The target was an HPF/RaiA family ribosome-associated protein from Myxococcia: MKLTIRARRLELSPELRAQLQRRLDFALGRLATAIRAVDVTIVDTNGPRGGEDKQCRIQVRGPAINEIVIEHVGTDVLSTVSLAAERAGRAVARSLSRRRAFAPALAT

The starting design was an 80-residue minibinder: DDEELRAYIERLLDRLREGLEEALAEDNLLAIARVYERYLAEANAFFREYGASEEEADEYIDRFDEIYDRYMAEFRRRRQ

In silico complex, binder last:
Amino acid sequence: MKLTIRARRLELSPELRAQLQRRLDFALGRLATAIRAVDVTIVDTNGPRGGEDKQCRIQVRGPAINEIVIEHVGTDVLSTVSLAAERAGRAVARSLSRRRAFAPALAT
Amino acid sequence: DDEELRAYIERLLDRLREGLEEALAEDNLLAIARVYERYLAEANAFFREYGASEEEADEYIDRFDEIYDRYMAEFRRRRQ
Repeated sequence: MKLTIRARRLELSPELRAQLQRRLDFALGRLATAIRAVDVTIVDTNGPRGGEDKQCRIQVRGPAINEIVIEHVGTDVLSTVSLAAERAGRAVARSLSRRRAFAPALAT
Repeated sequence: DDEELRAYIERLLDRLREGLEEALAEDNLLAIARVYERYLAEANAFFREYGASEEEADEYIDRFDEIYDRYMAEFRRRRQ
């Protein structure tokens, strides 16, 4: 699983970047064999001045899953990304579950 | 008791839909996210208090995610 974190119109301190990495690993790590790539983009919608709106987009790709895109908005980067990551993990799990259900029907 | 859990969660889902409809009509992305966060947190607190199994909780949480994803997709479509 290859994880990329990009920030736009805001700065991520090394400490915050490490926290984000850990939260994403926690949410997605047990699904890593199904995931080829995770692309995280974090945007401050108010730009360099900061503001209440931080937008997170998580794109997940893998051989066993259709492309999954999760978007979330919040006021705090860490909590916004953490919630988006949890949603992404649930979406991947649902995709795998649907694939397993479909695959048994094809095998008979 | 399972009926109480189900009835409570279904009521939260109804309120979630209503809040998302209002936030979407206001064209307010942050409000959409806040409604989802509020009702998801309430659902998780309820699951902890009643001791719902992880499987039961996951099934209901998947419903919250599905509803939220639909409203976010609609918000994006209106912006295109």

The site combined a target strand and the loop after it (E71, H72, V73, G74, T75) with an arginine-rich helical face (L83, R87, R90, R94). From the binder's second helix, L29, L30 and A33 gathered around target V73, while Y36 and E37 lay against target H72 and L83. From its third helix, D62, D65 and D69 paired with the target arginines, and R76 with target E71. All structures and outcomes described here were predicted by computation, and none came from an assay.

With L29V+M72R, the binder's predicted affinity for the target stayed about where it was. The smaller valine still lay against target V73, and the arginine formed a salt bridge with target E71, which methionine had only grazed. An exposed ion pair may gain little over its interactions with water, or the two edits may have offset each other. The starting design remained the parent sequence.

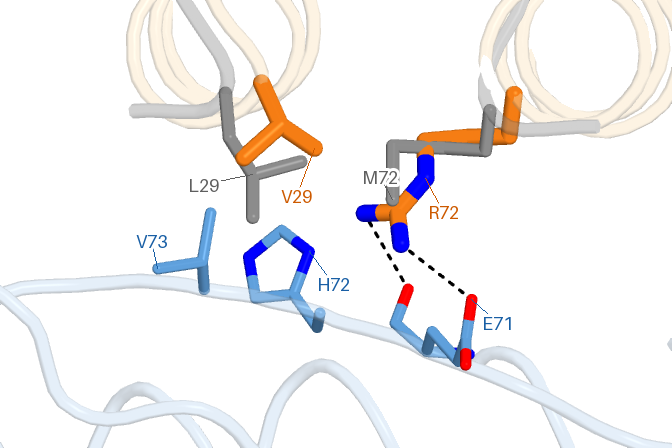
L29V+M72R beside target E71, H72 and V73, with old side chains in gray, new ones in orange and target residues in blue. In every panel, a dashed line is a polar contact in that particular model; the text counts only contacts that most of the models share.

When L29I was introduced, modelled binding held steady. Isoleucine covered target V73 as leucine had, suggesting that this contact tolerated different aliphatic shapes. The edit was not kept.

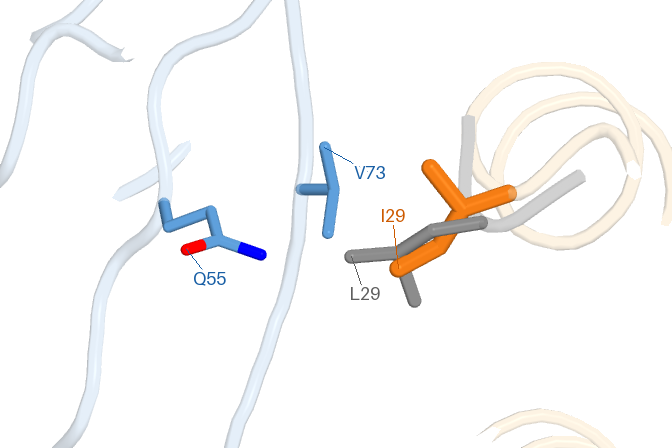
L29I with target Q55 and V73.

Next came L29N+Y36K, and predicted affinity worsened. Binder L29 had touched target V73, while Y36 had rested on target H72, L83 and R87 and hydrogen-bonded to R90. The variant could not be placed reliably. A polar amide beside valine and a lysine among arginines were both plausible liabilities, and neither was retained.

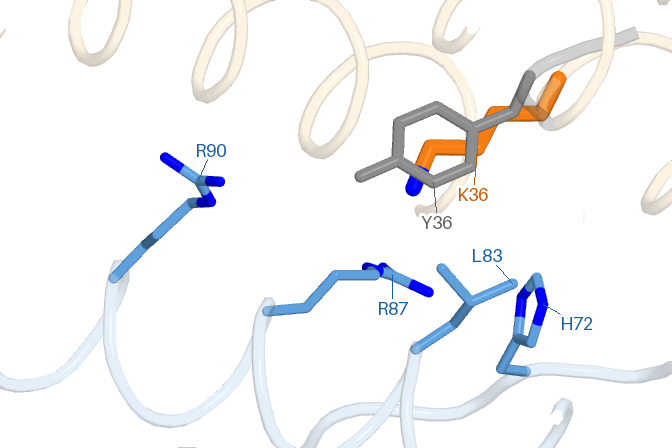
Y36K among target H72, L83, R87 and R90.

R34H+E37T appeared detrimental to computed binding and was dropped. Binder R34 had only brushed target T75, but E37 had hydrogen-bonded to target H72 and leaned on both it and L83. No dependable complex emerged. Threonine may have been too short to replace glutamate, though the histidine could also have contributed.

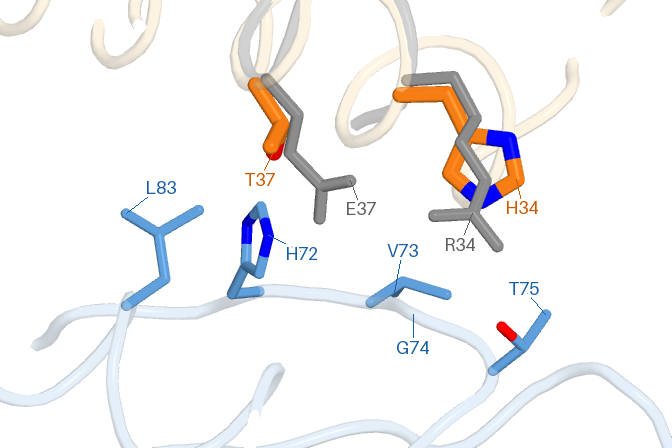
R34H+E37T laid onto the parent's pose, with target H72, V73, G74, T75 and L83.

The binder was then modified through L40M, and its predicted affinity fell. Leucine had made only glancing contact with target L83 and R90, yet methionine left the binding mode uncertain. The contacts did not explain this; perhaps the branched side chain helped seat the second helix. Leucine stayed.

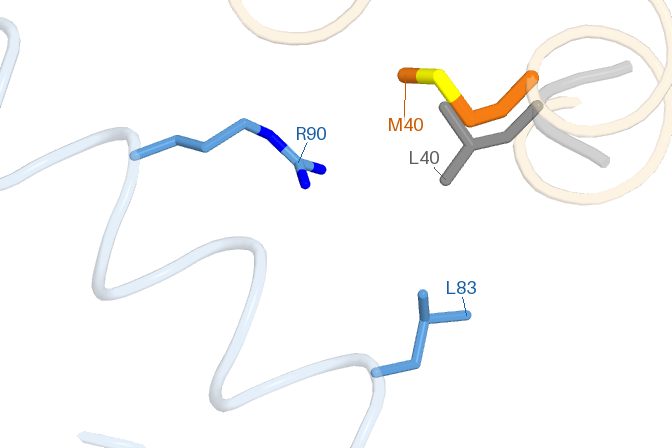
L40M near target L83 and R90.

With E37D, expected affinity fell, and the binder had no well-defined position on the target. Aspartate kept the charge but was one methylene shorter, so glutamate's hydrogen bond to target H72 and its packing against L83 probably depended on reach. The parent sequence was unchanged.

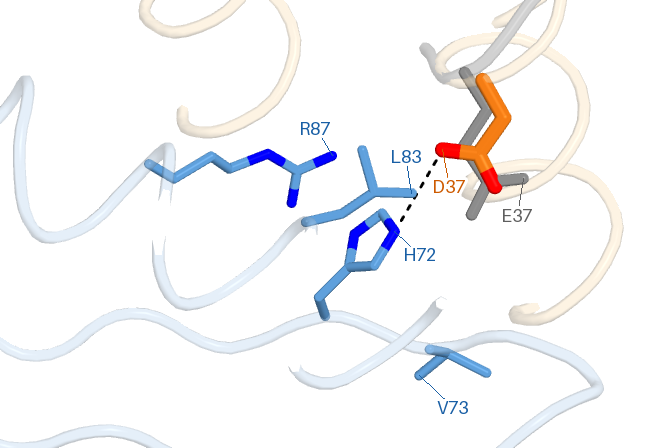
E37D with target H72, V73, L83 and R87.

Introducing E37D+R76L gave looser predicted binding and no trustworthy pose. Besides shortening binder residue 37, it removed the charge that had paired with target E71. Because E37D was unfavorable alone, any separate cost of R76L remained unknown. Both were discarded.

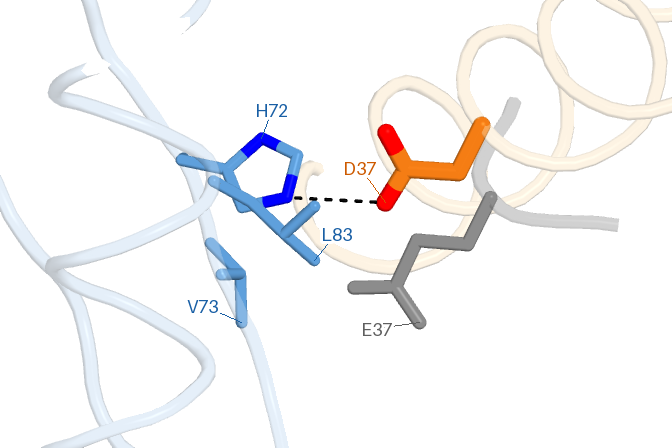
The E37D edit of this pair, with target H72, V73 and L83.

For A33F+E37D, computed affinity worsened. Binder A33 had sat against target V73, where a phenyl ring might have crowded the strand. With the complex unresolved and E37D again present, however, the phenylalanine could not be judged separately. The pair was set aside.

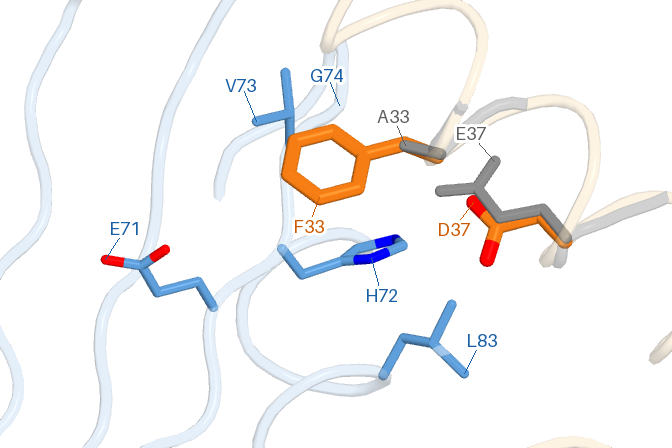
A33F+E37D laid onto the parent's pose, with target E71, H72, V73, G74 and L83.

D69E appeared inconsequential for predicted binding and was not adopted. Either acid formed a salt bridge from the third helix to target R87. Unlike binder position 37, this one tolerated a change in length, perhaps because its flexible arginine partner could adjust.

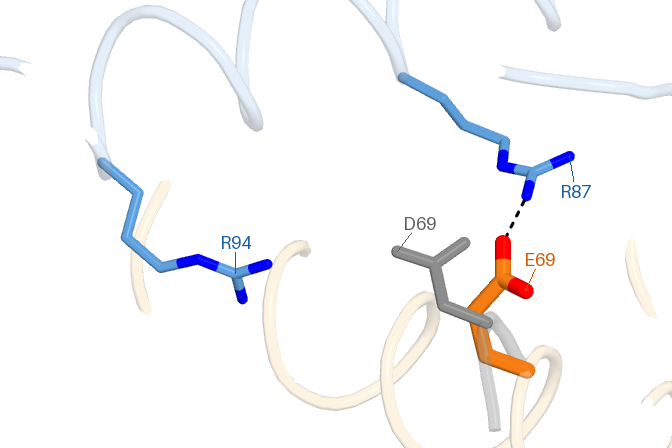
D69E with target R87 and R94.

The binder was next altered through M72F, and its predicted affinity rose. Where methionine had scarcely reached target E71, phenylalanine packed against it. A rigid, broad ring plausibly covered the strand better than a flexible chain, consistent with the lack of gain in the earlier variant carrying arginine here. This variant became the parent sequence.

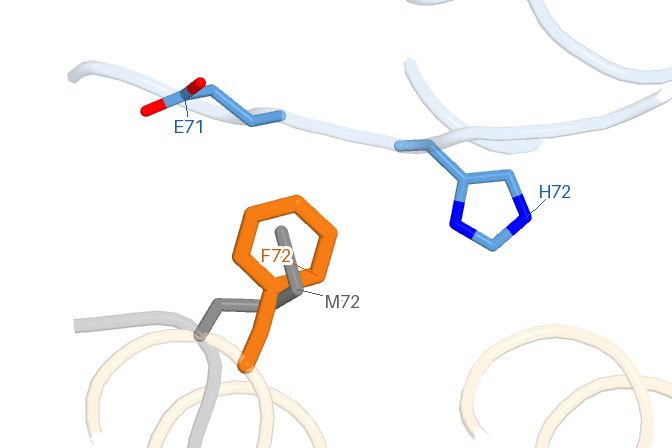
M72F beside target E71 and H72.

With E37W+F72N, modelled affinity fell sharply, and no convincing complex remained. In the parent, binder E37 had hydrogen-bonded to target H72 and touched L83, while binder F72 had covered target E71. The variant put a bulky indole in place of the acid and gave up the helpful phenyl ring, so either edit could have mattered. Neither was kept.

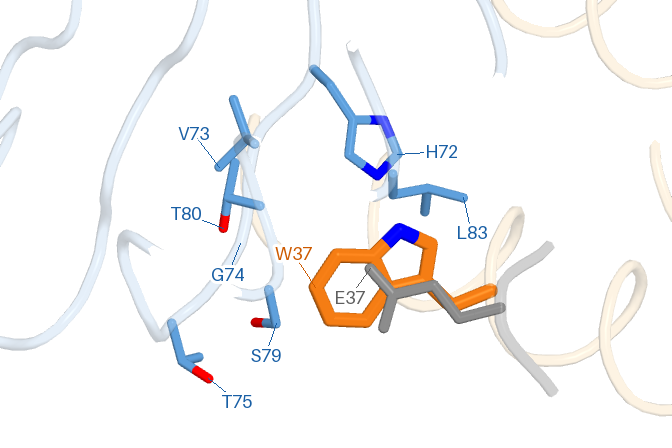
E37W with nearby target residues, including H72, S79, T80 and L83.

Introducing Y36W left predicted binding about the same. Tryptophan rested on target H72, L83 and R87 as tyrosine had, but the hydrogen bond to target R90 was gone. The larger ring may have made up for it, or the bond may have been worth little. The parent sequence kept its tyrosine.

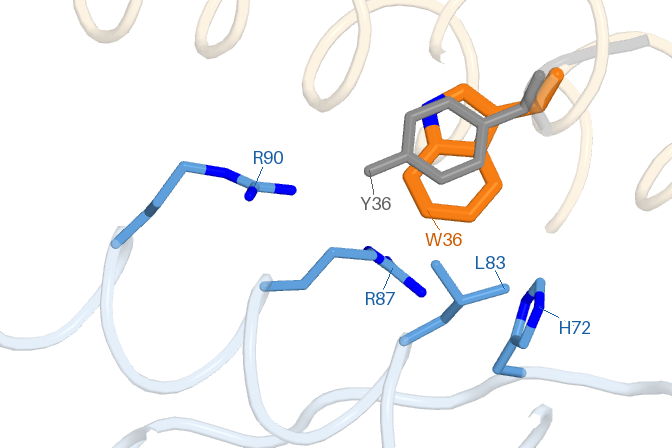
Y36W among target H72, L83, R87 and R90.

Next came L30N, and predicted affinity worsened markedly, with the pose left uncertain. Leucine, near the start of the second helix, had nestled against target D53, V73 and G74. Asparagine is similar in size but polar, and was probably costly to strip of water against this patch. Leucine was retained.

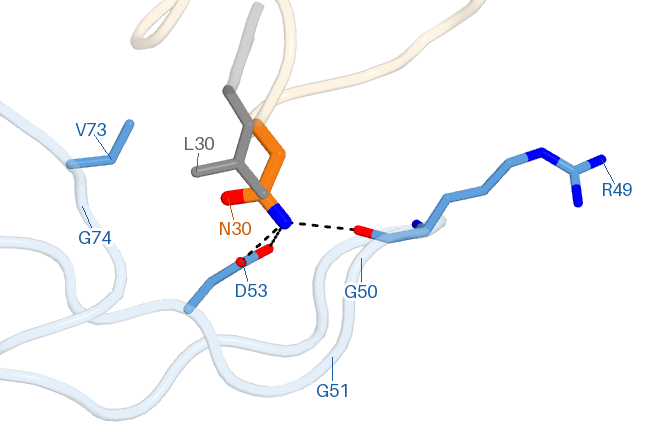
L30N with nearby target residues, including D53, V73 and G74.

L20A+Y68L appeared strongly beneficial to computed binding. Binder position 20, in the first helix, had no consistent target contact before or after. In the third helix, Y68 had hydrogen-bonded to target H72 and packed against H72 and R87; leucine kept only the R87 contact. Binder Y36 also lost its packing with target L83, and binder F72 with target E71. These losses did not explain the gain. Smaller side chains may have let the helices settle more favorably, but neither edit was tested alone. Both entered the parent sequence.

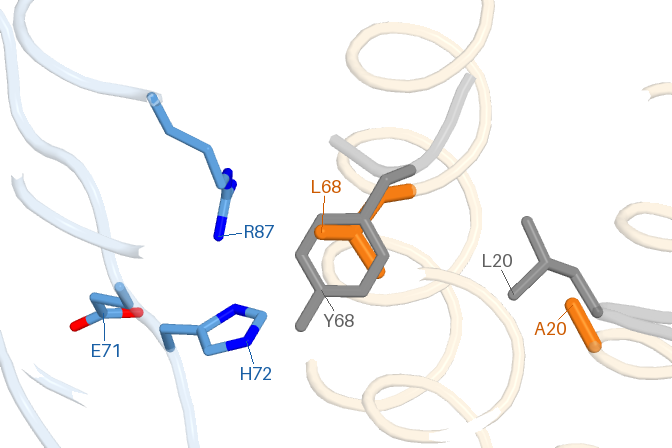
L20A+Y68L with target E71, H72 and R87.

The binder was then modified through Y36W+N44K, and its predicted affinity rose. Tryptophan kept tyrosine's contacts with target H72 and R87 and regained L83, while giving up the hydrogen bond to R90. Farther along the second helix, where asparagine had made no lasting contact, lysine formed a salt bridge with target E86, despite lying close to the like charge of target R90. Binder A33 lost its contact with target V73, and binder E37 its hydrogen bond to target H72. The earlier neutral result for Y36W pointed toward the lysine, but it came from a different parent, so the credit could not be divided. Both edits were carried forward.

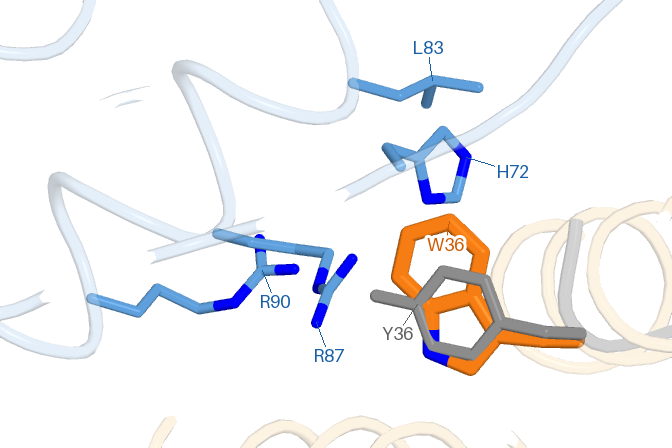
The Y36W edit of this pair, with target H72, L83, R87 and R90.

With R48K+G51D, expected affinity stayed about where it was. Neither binder position 48, in the second helix, nor 51, in the following loop, engaged the target consistently with either side chain, which probably explained the small effect. The edits were not kept.

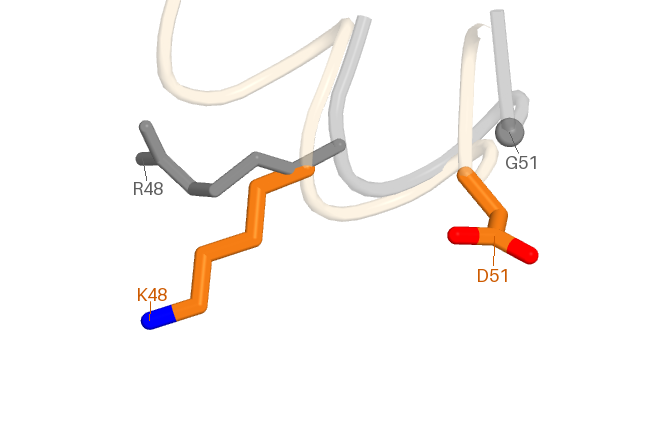
R48K+G51D, with no target residue close enough to be drawn.

When D27N+A31G was introduced, modelled binding held steady. Binder position 27 lay in the loop before the second helix and 31 within that helix, and neither had a persistent target contact before or after. Losing a charge and placing a flexible glycine in the helix seemed tolerable, but the parent sequence was unchanged.

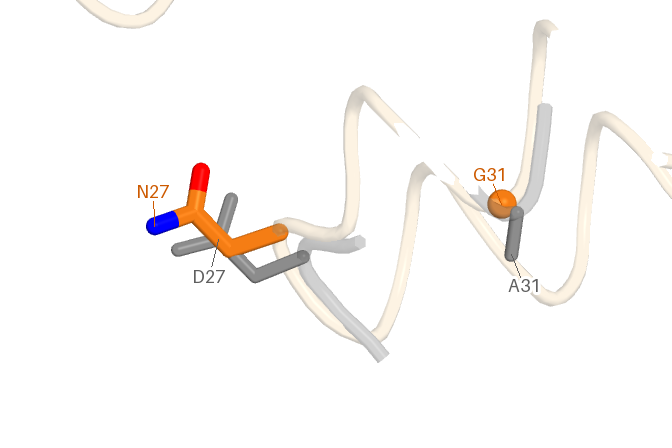
D27N+A31G, with no target residue near enough to appear.

For W36G+F72N, predicted affinity worsened greatly, and the binder could not be placed with any confidence. Binder W36 had spanned target H72, L83 and R87, and binder F72 had by now come to rest on target H72. Removing both rings probably stripped away much of the packing around that histidine, and glycine may also have weakened the helix. The two costs could not be separated, and the variant was discarded.

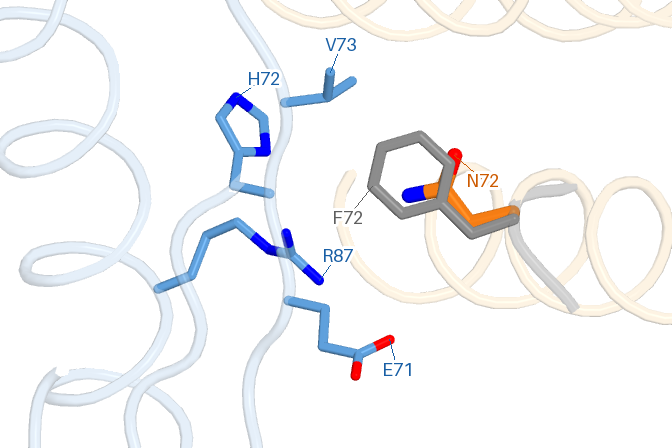
The F72N edit of this pair laid onto the parent's pose, with target E71, H72, V73 and R87.

The best design overall carried L20A+Y36W+N44K+Y68L+M72F. It was predicted to bind far better than the starting design, with a confidently modelled interface. Its sequence was: DDEELRAYIERLLDRLREGAEEALAEDNLLAIARVWERYLAEAKAFFREYGASEEEADEYIDRFDEILDRYFAEFRRRRQ

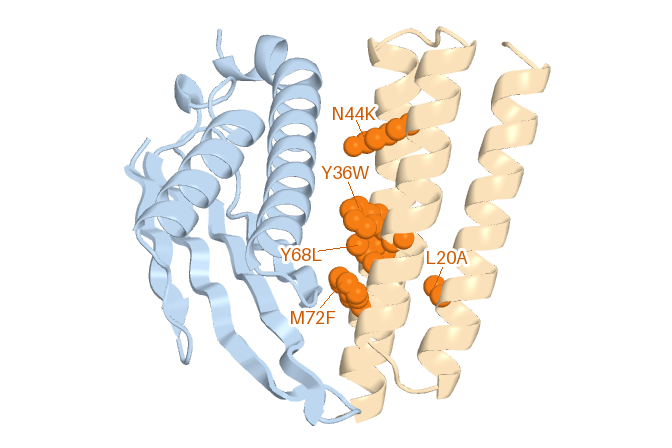
The whole final complex, with the target in pale blue, the binder in pale orange and the side chains that differ from the start as orange spheres.

For this target, the predictions favored nonpolar packing over the strand and the adjoining helix, bordered by complementary charges. Around target V73, they favored leucine at binder position 30 and an aliphatic side chain at 29, where the exact shape mattered little. Around target H72, L83 and R87, they favored aromatic rings at binder positions 36 and 72, the full length of glutamate at 37, and leucine over methionine at 40. Leucine at 68 was favored together with alanine at 20, and lysine at 44, facing target E86, together with tryptophan at 36. Binder D62, D65 and D69 met target R94, R90 and R87, binder I61 lay against target R90, and binder R76 paired with target E71, though no variant isolated the worth of these contacts. The predictions disfavored asparagine at binder position 30, a shortened side chain at 37, and combinations that removed either aromatic ring.